The surface our binder covers is built around two helices of the target, an Mth938-like domain-containing protein, together with the loops beside them and the start of its chain. It offers hydrophobic side chains, exposed backbone and charges of both signs. The binder is a nanobody, and I number its residues sequentially along the chain, without an antibody numbering scheme.

Here is the target: MLTDKPSPKIDDFRFGRIIINNKPYHHDVIIFPDHIKPNWRRKEGHMLYVEDLEEVLAYSPDKLIVGCGTFSKMKVPESTLEILKSKGINVVVQKTQEACKTYNQLKQKSNIVAALHLTC

And here is the starting nanobody: EVQLVESGGGLVQPGGSLRLSCAASGVTFDVLRMGWFRQAPGKGREFVATHFTLFGEDRTNYADSVKGRFTISRDNAGNSVYLQMNSLRAEDTAVYYCLFKIKISPDSSEAKRYWGQGTQVTVSS

The predicted pose of the binder on its target:
């Protein structure tokens, strides 16, 4: 069994700011088990398309936790969900506060990626 | 029982090339992803390259540190994956592991990740 460093921990979340492993981020992020992608941008800011998730697809986690914003303004089309499912990725879509809790609870138990929209 | 066997590692001088192979046996259902990771002494495991399909098209992704120097490919049956490593540098020294993600049933959604035992690549003058 290969030895891995612990998955990143979300220390705090509030509107527009997330602290991960004691470092603040002020833009959307994707958290992978072995790194963090800062400054994550989507082609359309309120829609999550498969093209926005190429690195997630390449990583191929068991589960993707999507934080869709504090007010759920980022929408995840059914077509995106179907494609992710076809690649063996279970998707959980939650408001970002709840997504952070779910990520922290599950990060050591399975291969999980979190894609988090930090604002609306 | 799925088993992955890596080969092709060795000692090579800087600027040299190696080709790694990984053969999977016991594969029953679709292979969803194939890839290479590496682990250098005292460091965590690092992504190197991956191959998957999307809408019937082959897709590849590479770590920035190897882009332009390494090429991932697969055989026609899709049960072997290769890593062509060119212009090797001392920092490429590591144990290289292949990874397959394979469905556990004919129905979609559930798959398991399988790792090889690793092959040593040493780049030294």
């Amino acid at each position: 069994m290969l030895t891995d460093k612990p998955s990143p921990k979300i220390d705090d979340f509030r509107f527009g700011r997330i602290i991960i492993n004691n470092k603040p981020y002020h833009h959307d992020v994707i958290i992978f088990p072995d790194h963090i992608k800062p400054n994550w941008r989507r082609k359309e800011g309120h829609m999550l398309y498969v093209e926005d998730l190429e690195e997630v697809l390449a990583y191929s986690p068991d589960k993707l936790i999507v934080g869709c914003g504090t007010f759920s303004k980022m929408k995840v089309p059914e077509s995106t969900l179907e494609i992710l499912k076809s690649k063996g990725i279970n998707v959980v879509v939650q408001k970002t506060q709840e997504a952070c809790k779910t990520y922290n609870q599950l990060k050591q138990k399975s291969n999980i990626v979190a894609a988090l929209h930090l604002t609306c | 029982e799925v088993q992955l066997v890596e080969s092709g590692g060795g000692l090579v001088q800087p600027g040299g090339s190696l080709r790694l192979s990984c053969a999977a046996s016991g594969v029953t259902f679709d292979v969803l992803r194939m890839g290479w990771f590496r682990q250098a002494p005292g460091k965590g495991r690092e992504f190197v390259a991956t191959h998957f399909t999307l809408f019937g098209e082959d897709r590849t992704n590479y770590a920035d540190s190897v882009k332009g120097r390494f090429t991932i490919s697969r055989d026609n049956a899709g049960n072997s994956v290769y890593l062509q490593m060119n212009s090797l540098r001392a920092e490429d020294t590591a144990v290289y592991y292949c990874l397959f993600k394979i469905k556990i049933s004919p129905d979609s959604s559930e798959a398991k990740r399988y790792w090889g035992q690793g092959t040593q690549v040493t780049v030294s003058s």

Every structure and every change in binding I describe comes from computation, and none has been tested by experiment.

At the outset, the binder's CDR2 loop lies across the two helices, against the target's Glu54, Leu57, Ala58, Ile83 and Lys87. CDR1 touches Lys87 and the stretch from Ala58 to Ser60, while CDR3 reaches Ser60, Pro61, Lys85, Gly88 and Asn111. Framework residues meet the target's Ala58 and Leu2. Each design is made from the best design so far and compared with it, and the substitutions are always in the binder.

We begin with Arg59 to Asn in CDR2, plus Ser109 to Glu and Arg113 to Met in CDR3. This variant's predicted affinity for the target falls sharply. Arg59 had a salt bridge with the target's Glu54, Ser109 rested on Lys85, and Arg113 lay against Asn111. The variant cannot be placed on the target with confidence, so its new contacts are unknown. Losing the salt bridge is a plausible cost, but we cannot separate the substitutions.

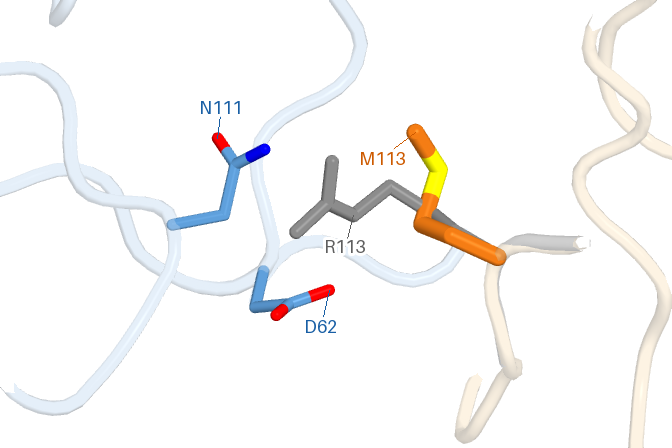
Arg113 to Met, overlaid on the earlier pose near Asp62 and Asn111, with the old side chain gray, the new one orange and target residues blue. The close-ups each come from a single predicted structure, whose polar contacts are dashed; the text goes by what most predictions agree on, which may be fewer bonds.

If we change Thr50 to Arg in CDR2, the binder is expected to bind less strongly. The small threonine sits against the target's Ala58, and with arginine no reliable binding arrangement emerges. My inference is that a long, charged side chain is hard to fit so close to the helix.

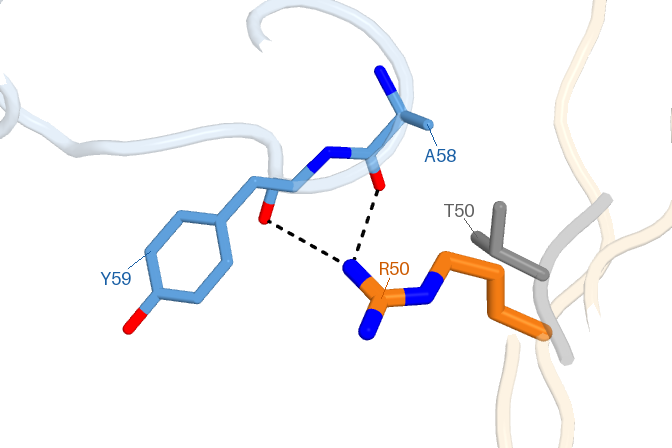
Thr50 to Arg beside the target's Ala58 and Tyr59.

Next come Arg33 to Lys in CDR1, Phe55 to Leu in CDR2 and Arg113 to Pro in CDR3. Against the best design so far, this is probably a much weaker binder. Arg33 had hydrogen-bonded to the backbone of the target's Ala58 and touched Tyr59 and Ser60, Phe55 had met Ile83, and Arg113 had met Asn111. The variant's position is uncertain, and any of these changes could contribute.

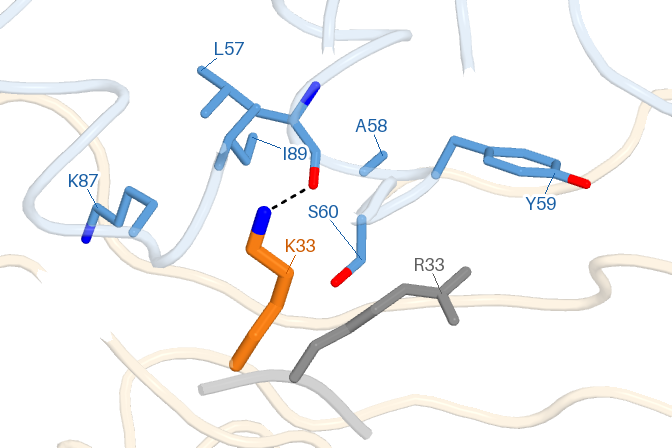
Arg33 to Lys among target residues including Ala58, Tyr59 and Ser60.

Modeling suggests that Leu54 to Phe, in CDR2, greatly loosens binding. The leucine nestles against the target's Leu57, whereas the phenylalanine variant finds no dependable fit. Both side chains are hydrophobic, so the trouble may be the size and flat shape of the ring.

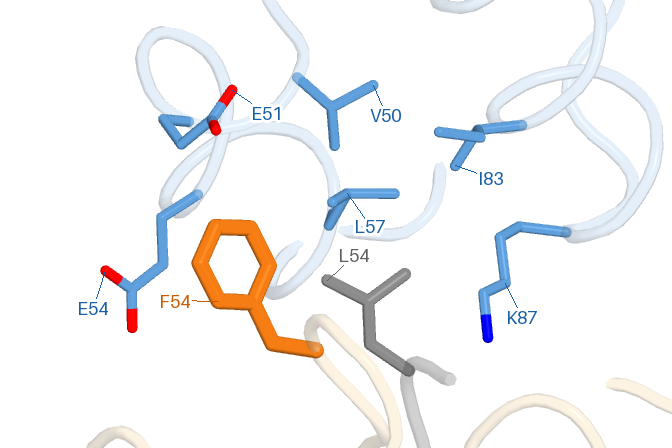
Leu54 to Phe, with the target's Val50, Leu57, Ile83 and Lys87 among its neighbors.

With the same baseline, Leu54 to Tyr lowers predicted affinity a great deal. Again we trade a defined contact with the target's Leu57 for an unresolved complex. Adding a hydroxyl does not rescue the ring, which fits the idea that this spot suits a smaller aliphatic side chain.

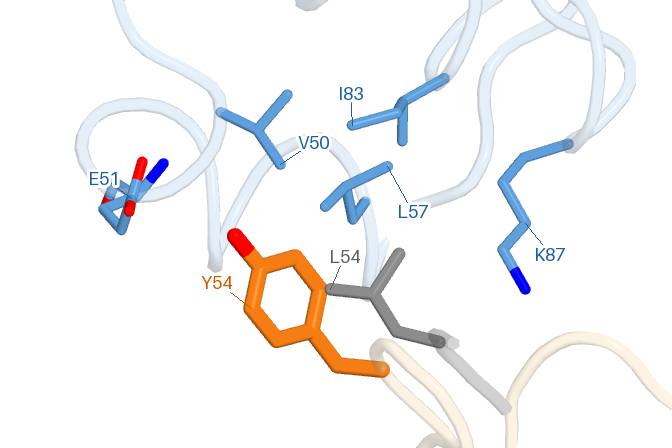
Leu54 to Tyr near the target's Val50, Leu57 and Ile83.

Now take Arg33 to Leu, Phe52 to Val and Lys101 to Tyr, one in each CDR. What they produce in the prediction is far weaker binding. Besides replacing Arg33, this removes the ring that covers the target's Leu57 and Ala58. It also removes the lysine that hydrogen-bonds to Ser60 and to the backbone of Ser60, Pro61 and Gly88. With no trustworthy complex to inspect, I cannot divide the loss among them.

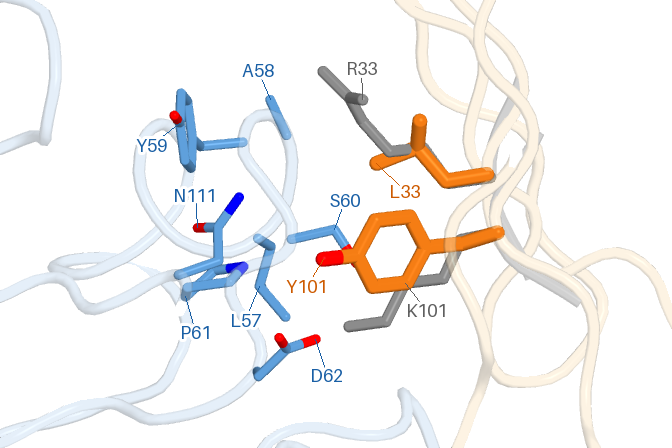
Lys101 to Tyr and Arg33 to Leu, overlaid on the earlier pose along the target's Leu57 to Asp62.

The Ser109 to Thr variant's computed affinity is about unchanged. Threonine rests on the target's Lys85 just as serine does, so this part of CDR3 seems to have room for a methyl group but gains nothing from it. We keep serine.

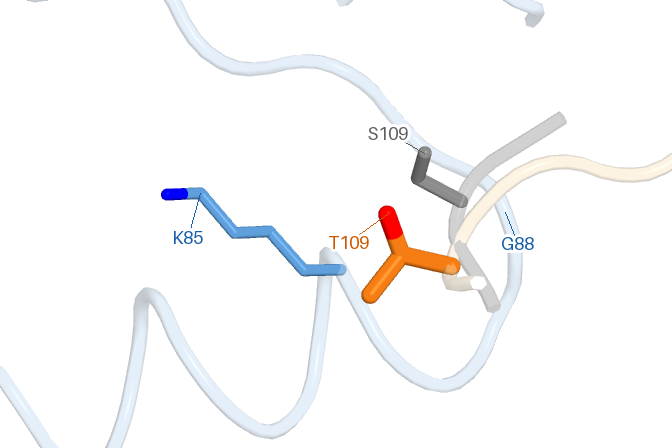
Ser109 to Thr beside the target's Lys85 and Gly88.

Change Thr53 to Gln in CDR2, and the binder should, by prediction, bind about as strongly. Both residues make a backbone hydrogen bond with the target's Lys87, which may explain why the side chain matters little here. Elsewhere, the binder's Arg45 loses touch with the target's Leu2. The substitution is not carried forward.

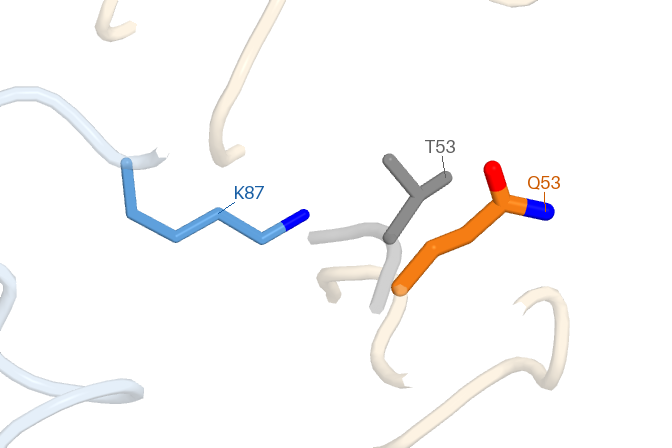
Thr53 to Gln next to the target's Lys87.

Compared with the best design so far, Arg33 to Lys on its own probably gives the weaker binder. The charge is preserved, yet arginine's contacts with the target's Ala58, Tyr59 and Ser60 give way to an uncertain placement. Lysine may keep much of the bulk without reproducing the hydrogen bond that arginine makes to the backbone.

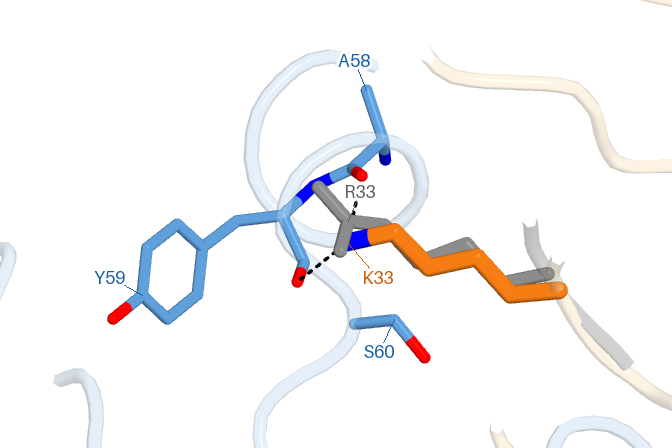
Arg33 to Lys beside the target's Ala58, Tyr59 and Ser60.

The modeled complex suggests that Phe29 to Gly, in CDR1, tightens binding. Neither residue makes a lasting contact with the target. Elsewhere, the binder's Phe37 and Trp115 settle against the target's Leu2 while Arg45 leaves it, and the binder's Arg33 loses its contact with Tyr59. Glycine may let the loop adjust, but the contacts do not really explain the gain. This becomes the best design so far, and Gly29 is carried forward.

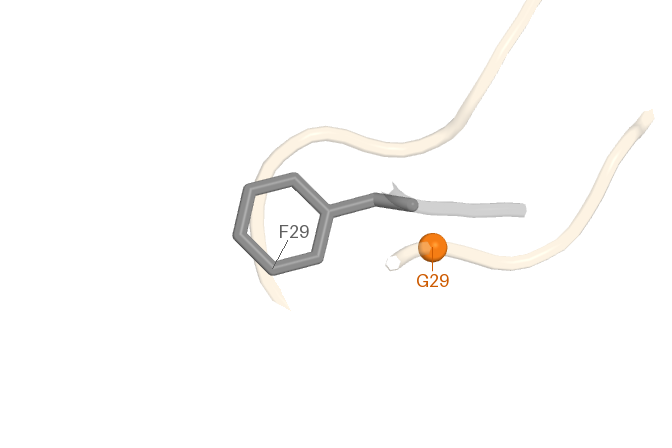
Phe29 to Gly, with no target residue close enough to be drawn.

From that new baseline, Phe52 to Met in CDR2 lowers predicted affinity steeply. Phenylalanine lies over the target's Leu57 and Ala58, and the methionine variant has no well-defined seat. A flexible hydrophobic chain seems a poor replacement for a broad, rigid ring on this helix.

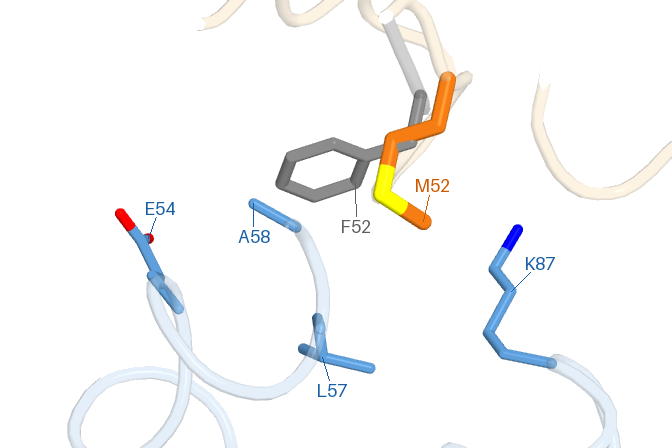
Phe52 to Met near the target's Glu54, Leu57, Ala58 and Lys87.

We turn to Phe52 to Tyr, combined with Lys101 to Tyr and Ser108 to Glu in CDR3. The computed result is much weaker binding. The ring over the target's Leu57 and Ala58 acquires a hydroxyl, the lysine that bonds to the loops around Ser60 and Gly88 is gone, and an acid replaces a serine that only grazed Lys85. The complex is too uncertain to read, and no single substitution can be blamed.

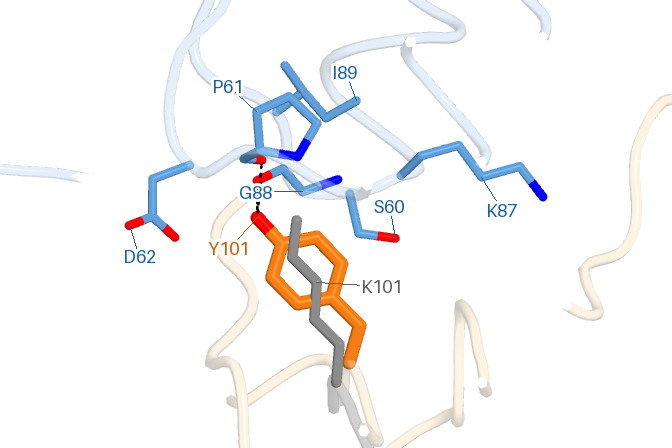
Lys101 to Tyr near the target's Ser60, Pro61, Asp62 and Gly88.

The Arg59 to Tyr variant's modeled affinity decreases greatly. Tyrosine cannot replace arginine's salt bridge with the target's Glu54, and no convincing docking remains. This time position 59 changes alone, which strengthens the inference that the charge pair helps anchor CDR2.

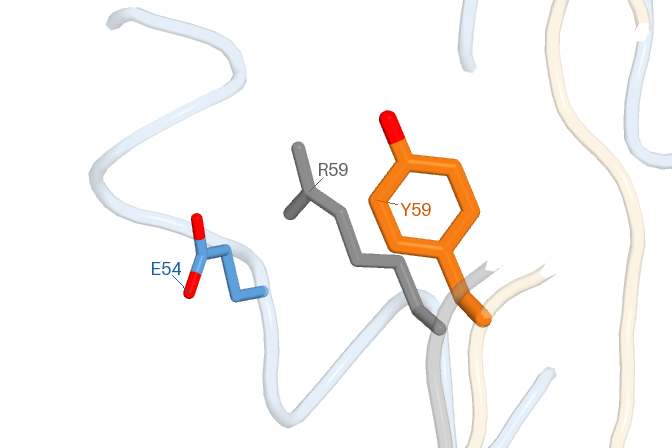
Arg59 to Tyr facing the target's Glu54.

If we change Arg33 to Ala, the binder is predicted to bind far more strongly. Alanine gives up the hydrogen bond to the backbone of the target's Ala58 and only brushes Ser60. But look at the framework: Phe37 moves from the target's Leu2 to Tyr59, Glu46 meets Asp34, and Phe47 forms a backbone hydrogen bond with Asp34. In CDR3, Lys101 loses its bond to the backbone of Ser60, and Arg113 loses a salt bridge it had with Asp62 in the best design so far.

I infer that a long side chain at position 33 keeps the framework from settling onto the target. Arginine would partly repay that cost with its hydrogen bond, while lysine may not. We carry Ala33 forward.

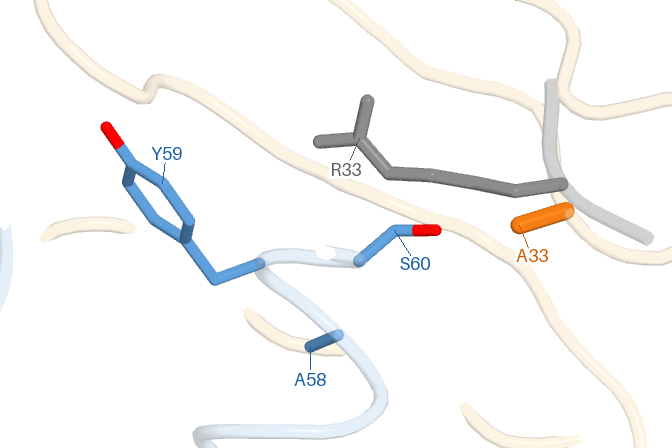
Arg33 to Ala beside the target's Ala58, Tyr59 and Ser60.

The next design combines Ala33 to Val and Met34 to Gln in CDR1 with Thr53 to Glu in CDR2. Against the best design so far, it is probably the stronger binder. Valine rests on the target's Ser60 more fully than alanine did. Position 34 stays off the interface, and Glu53 keeps the backbone hydrogen bond with Lys87, although the binder's Arg113 loses a hydrogen bond to Asn111. A better fit at Ser60 could help, as could an acid near a lysine, but no variant isolates either. All three substitutions are carried forward.

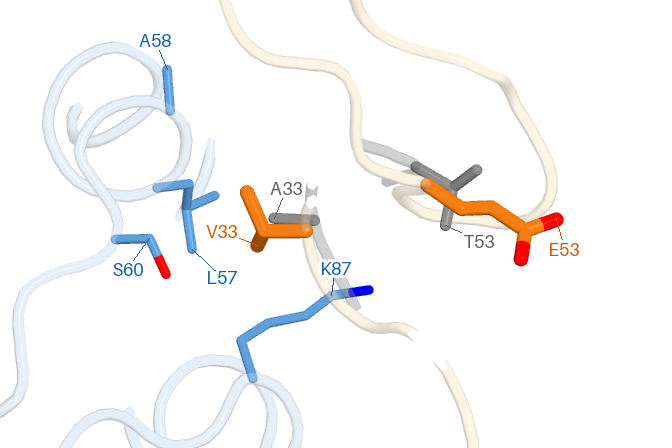
Ala33 to Val and Thr53 to Glu near the target's Leu57, Ala58, Ser60 and Lys87.

Modeling indicates that Phe52 to Thr loosens binding. In the best design so far, the ring spans the target's Glu54, Leu57 and Ala58. Threonine trades that coverage for a hydrogen bond to Lys87, and the binder's Arg45 also loses contact with the target's Met1. The new polar bond apparently does not make up for the lost packing.

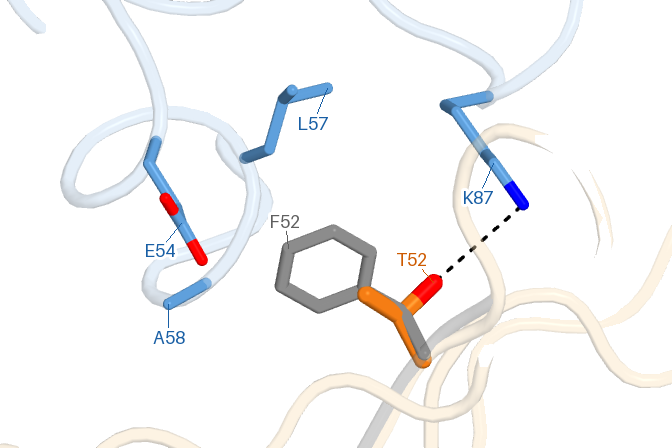
Phe52 to Thr among the target's Glu54, Leu57, Ala58 and Lys87.

With the best design so far as the baseline, Phe55 to Leu keeps predicted affinity about level. Phenylalanine lies against the target's Val50 and Ile83, while leucine only skims those residues and Glu51. Close packing here therefore seems to matter less than at position 52. Phe55 stays.

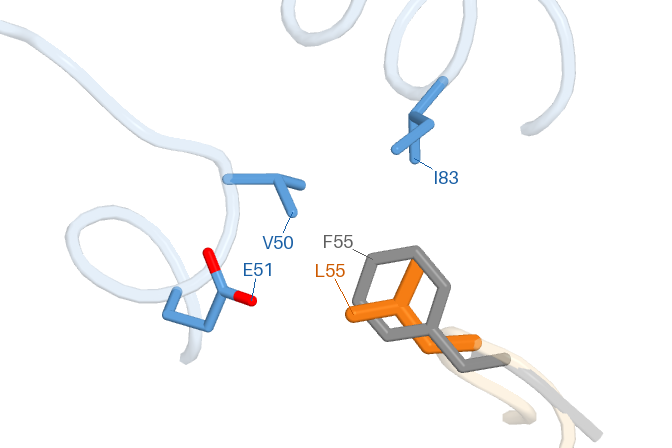
Phe55 to Leu near the target's Val50, Glu51 and Ile83.

Now consider Glu53 to Asp, Lys101 to Glu and Ser109 to Asp. What these produce in the model is much weaker binding. Glu53 had its backbone bond with the target's Lys87, and Ser109 rested on Lys85. Lys101 had hydrogen-bonded to Ser60 and to the backbone of Pro61, Lys87 and Gly88. The variant cannot be positioned reliably. A carboxylate cannot donate hydrogen bonds to backbone carbonyls as lysine can, so Glu101 is a reasonable suspect, though it is not tested alone.

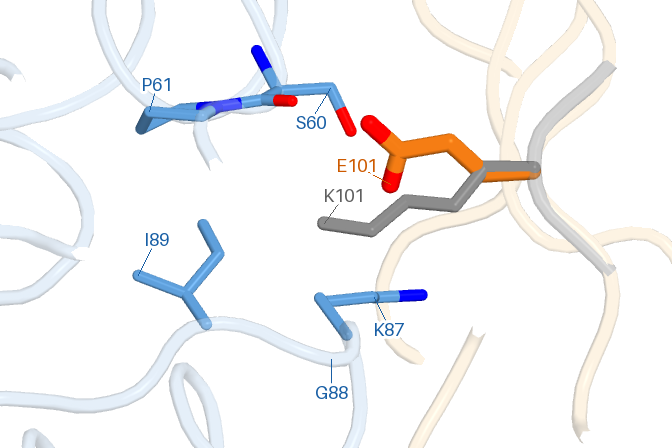
Lys101 to Glu, overlaid on the earlier pose near the target's Ser60, Pro61, Lys87 and Gly88.

The best design overall, then, differs from the start by Phe29 to Gly, Arg33 to Val, Met34 to Gln and Thr53 to Glu. It is predicted to bind far more strongly than the starting nanobody, and its interface is modeled with confidence.

Here is its sequence: EVQLVESGGGLVQPGGSLRLSCAASGVTGDVLVQGWFRQAPGKGREFVATHFELFGEDRTNYADSVKGRFTISRDNAGNSVYLQMNSLRAEDTAVYYCLFKIKISPDSSEAKRYWGQGTQVTVSS

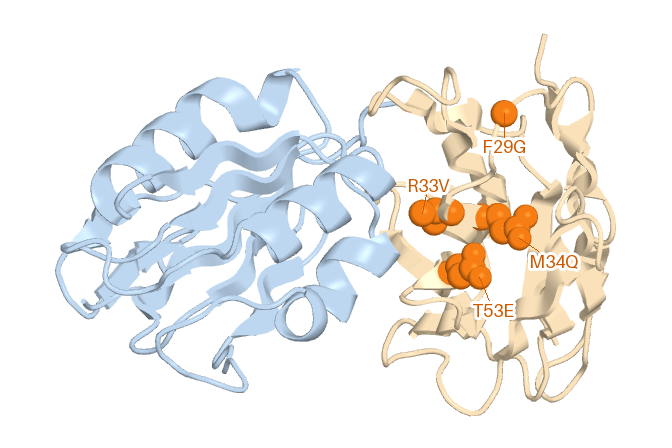
The whole final complex, with the target pale blue, the binder pale orange and the side chains that differ from the start as orange spheres.

So what does this target want from a binder? The predictions favor close packing around its Leu57 and Ala58, supplied by a compact Thr50, an aromatic Phe52 and an aliphatic Leu54. They favor a positive charge, Arg59, opposite the target's Glu54. They also support keeping Lys101 as a hydrogen-bond donor to the loops around Ser60 and Gly88, with the caution that it is only ever replaced alongside other changes.

At binder position 33, the predictions favor a small nonpolar residue, alanine or valine, which appears to let the framework's Phe37, Glu46 and Phe47 meet the target's Tyr59 and Asp34. Glycine at position 29 is favored too, for reasons that remain unclear. There is some latitude at binder positions 53, 55 and 109, where glutamine, leucine and threonine respectively make little predicted difference.

On this computed evidence, the things to avoid are long side chains at binder position 33, arginine at 50, aromatic rings at 54, and giving up either the phenylalanine at 52 or the salt bridge at 59.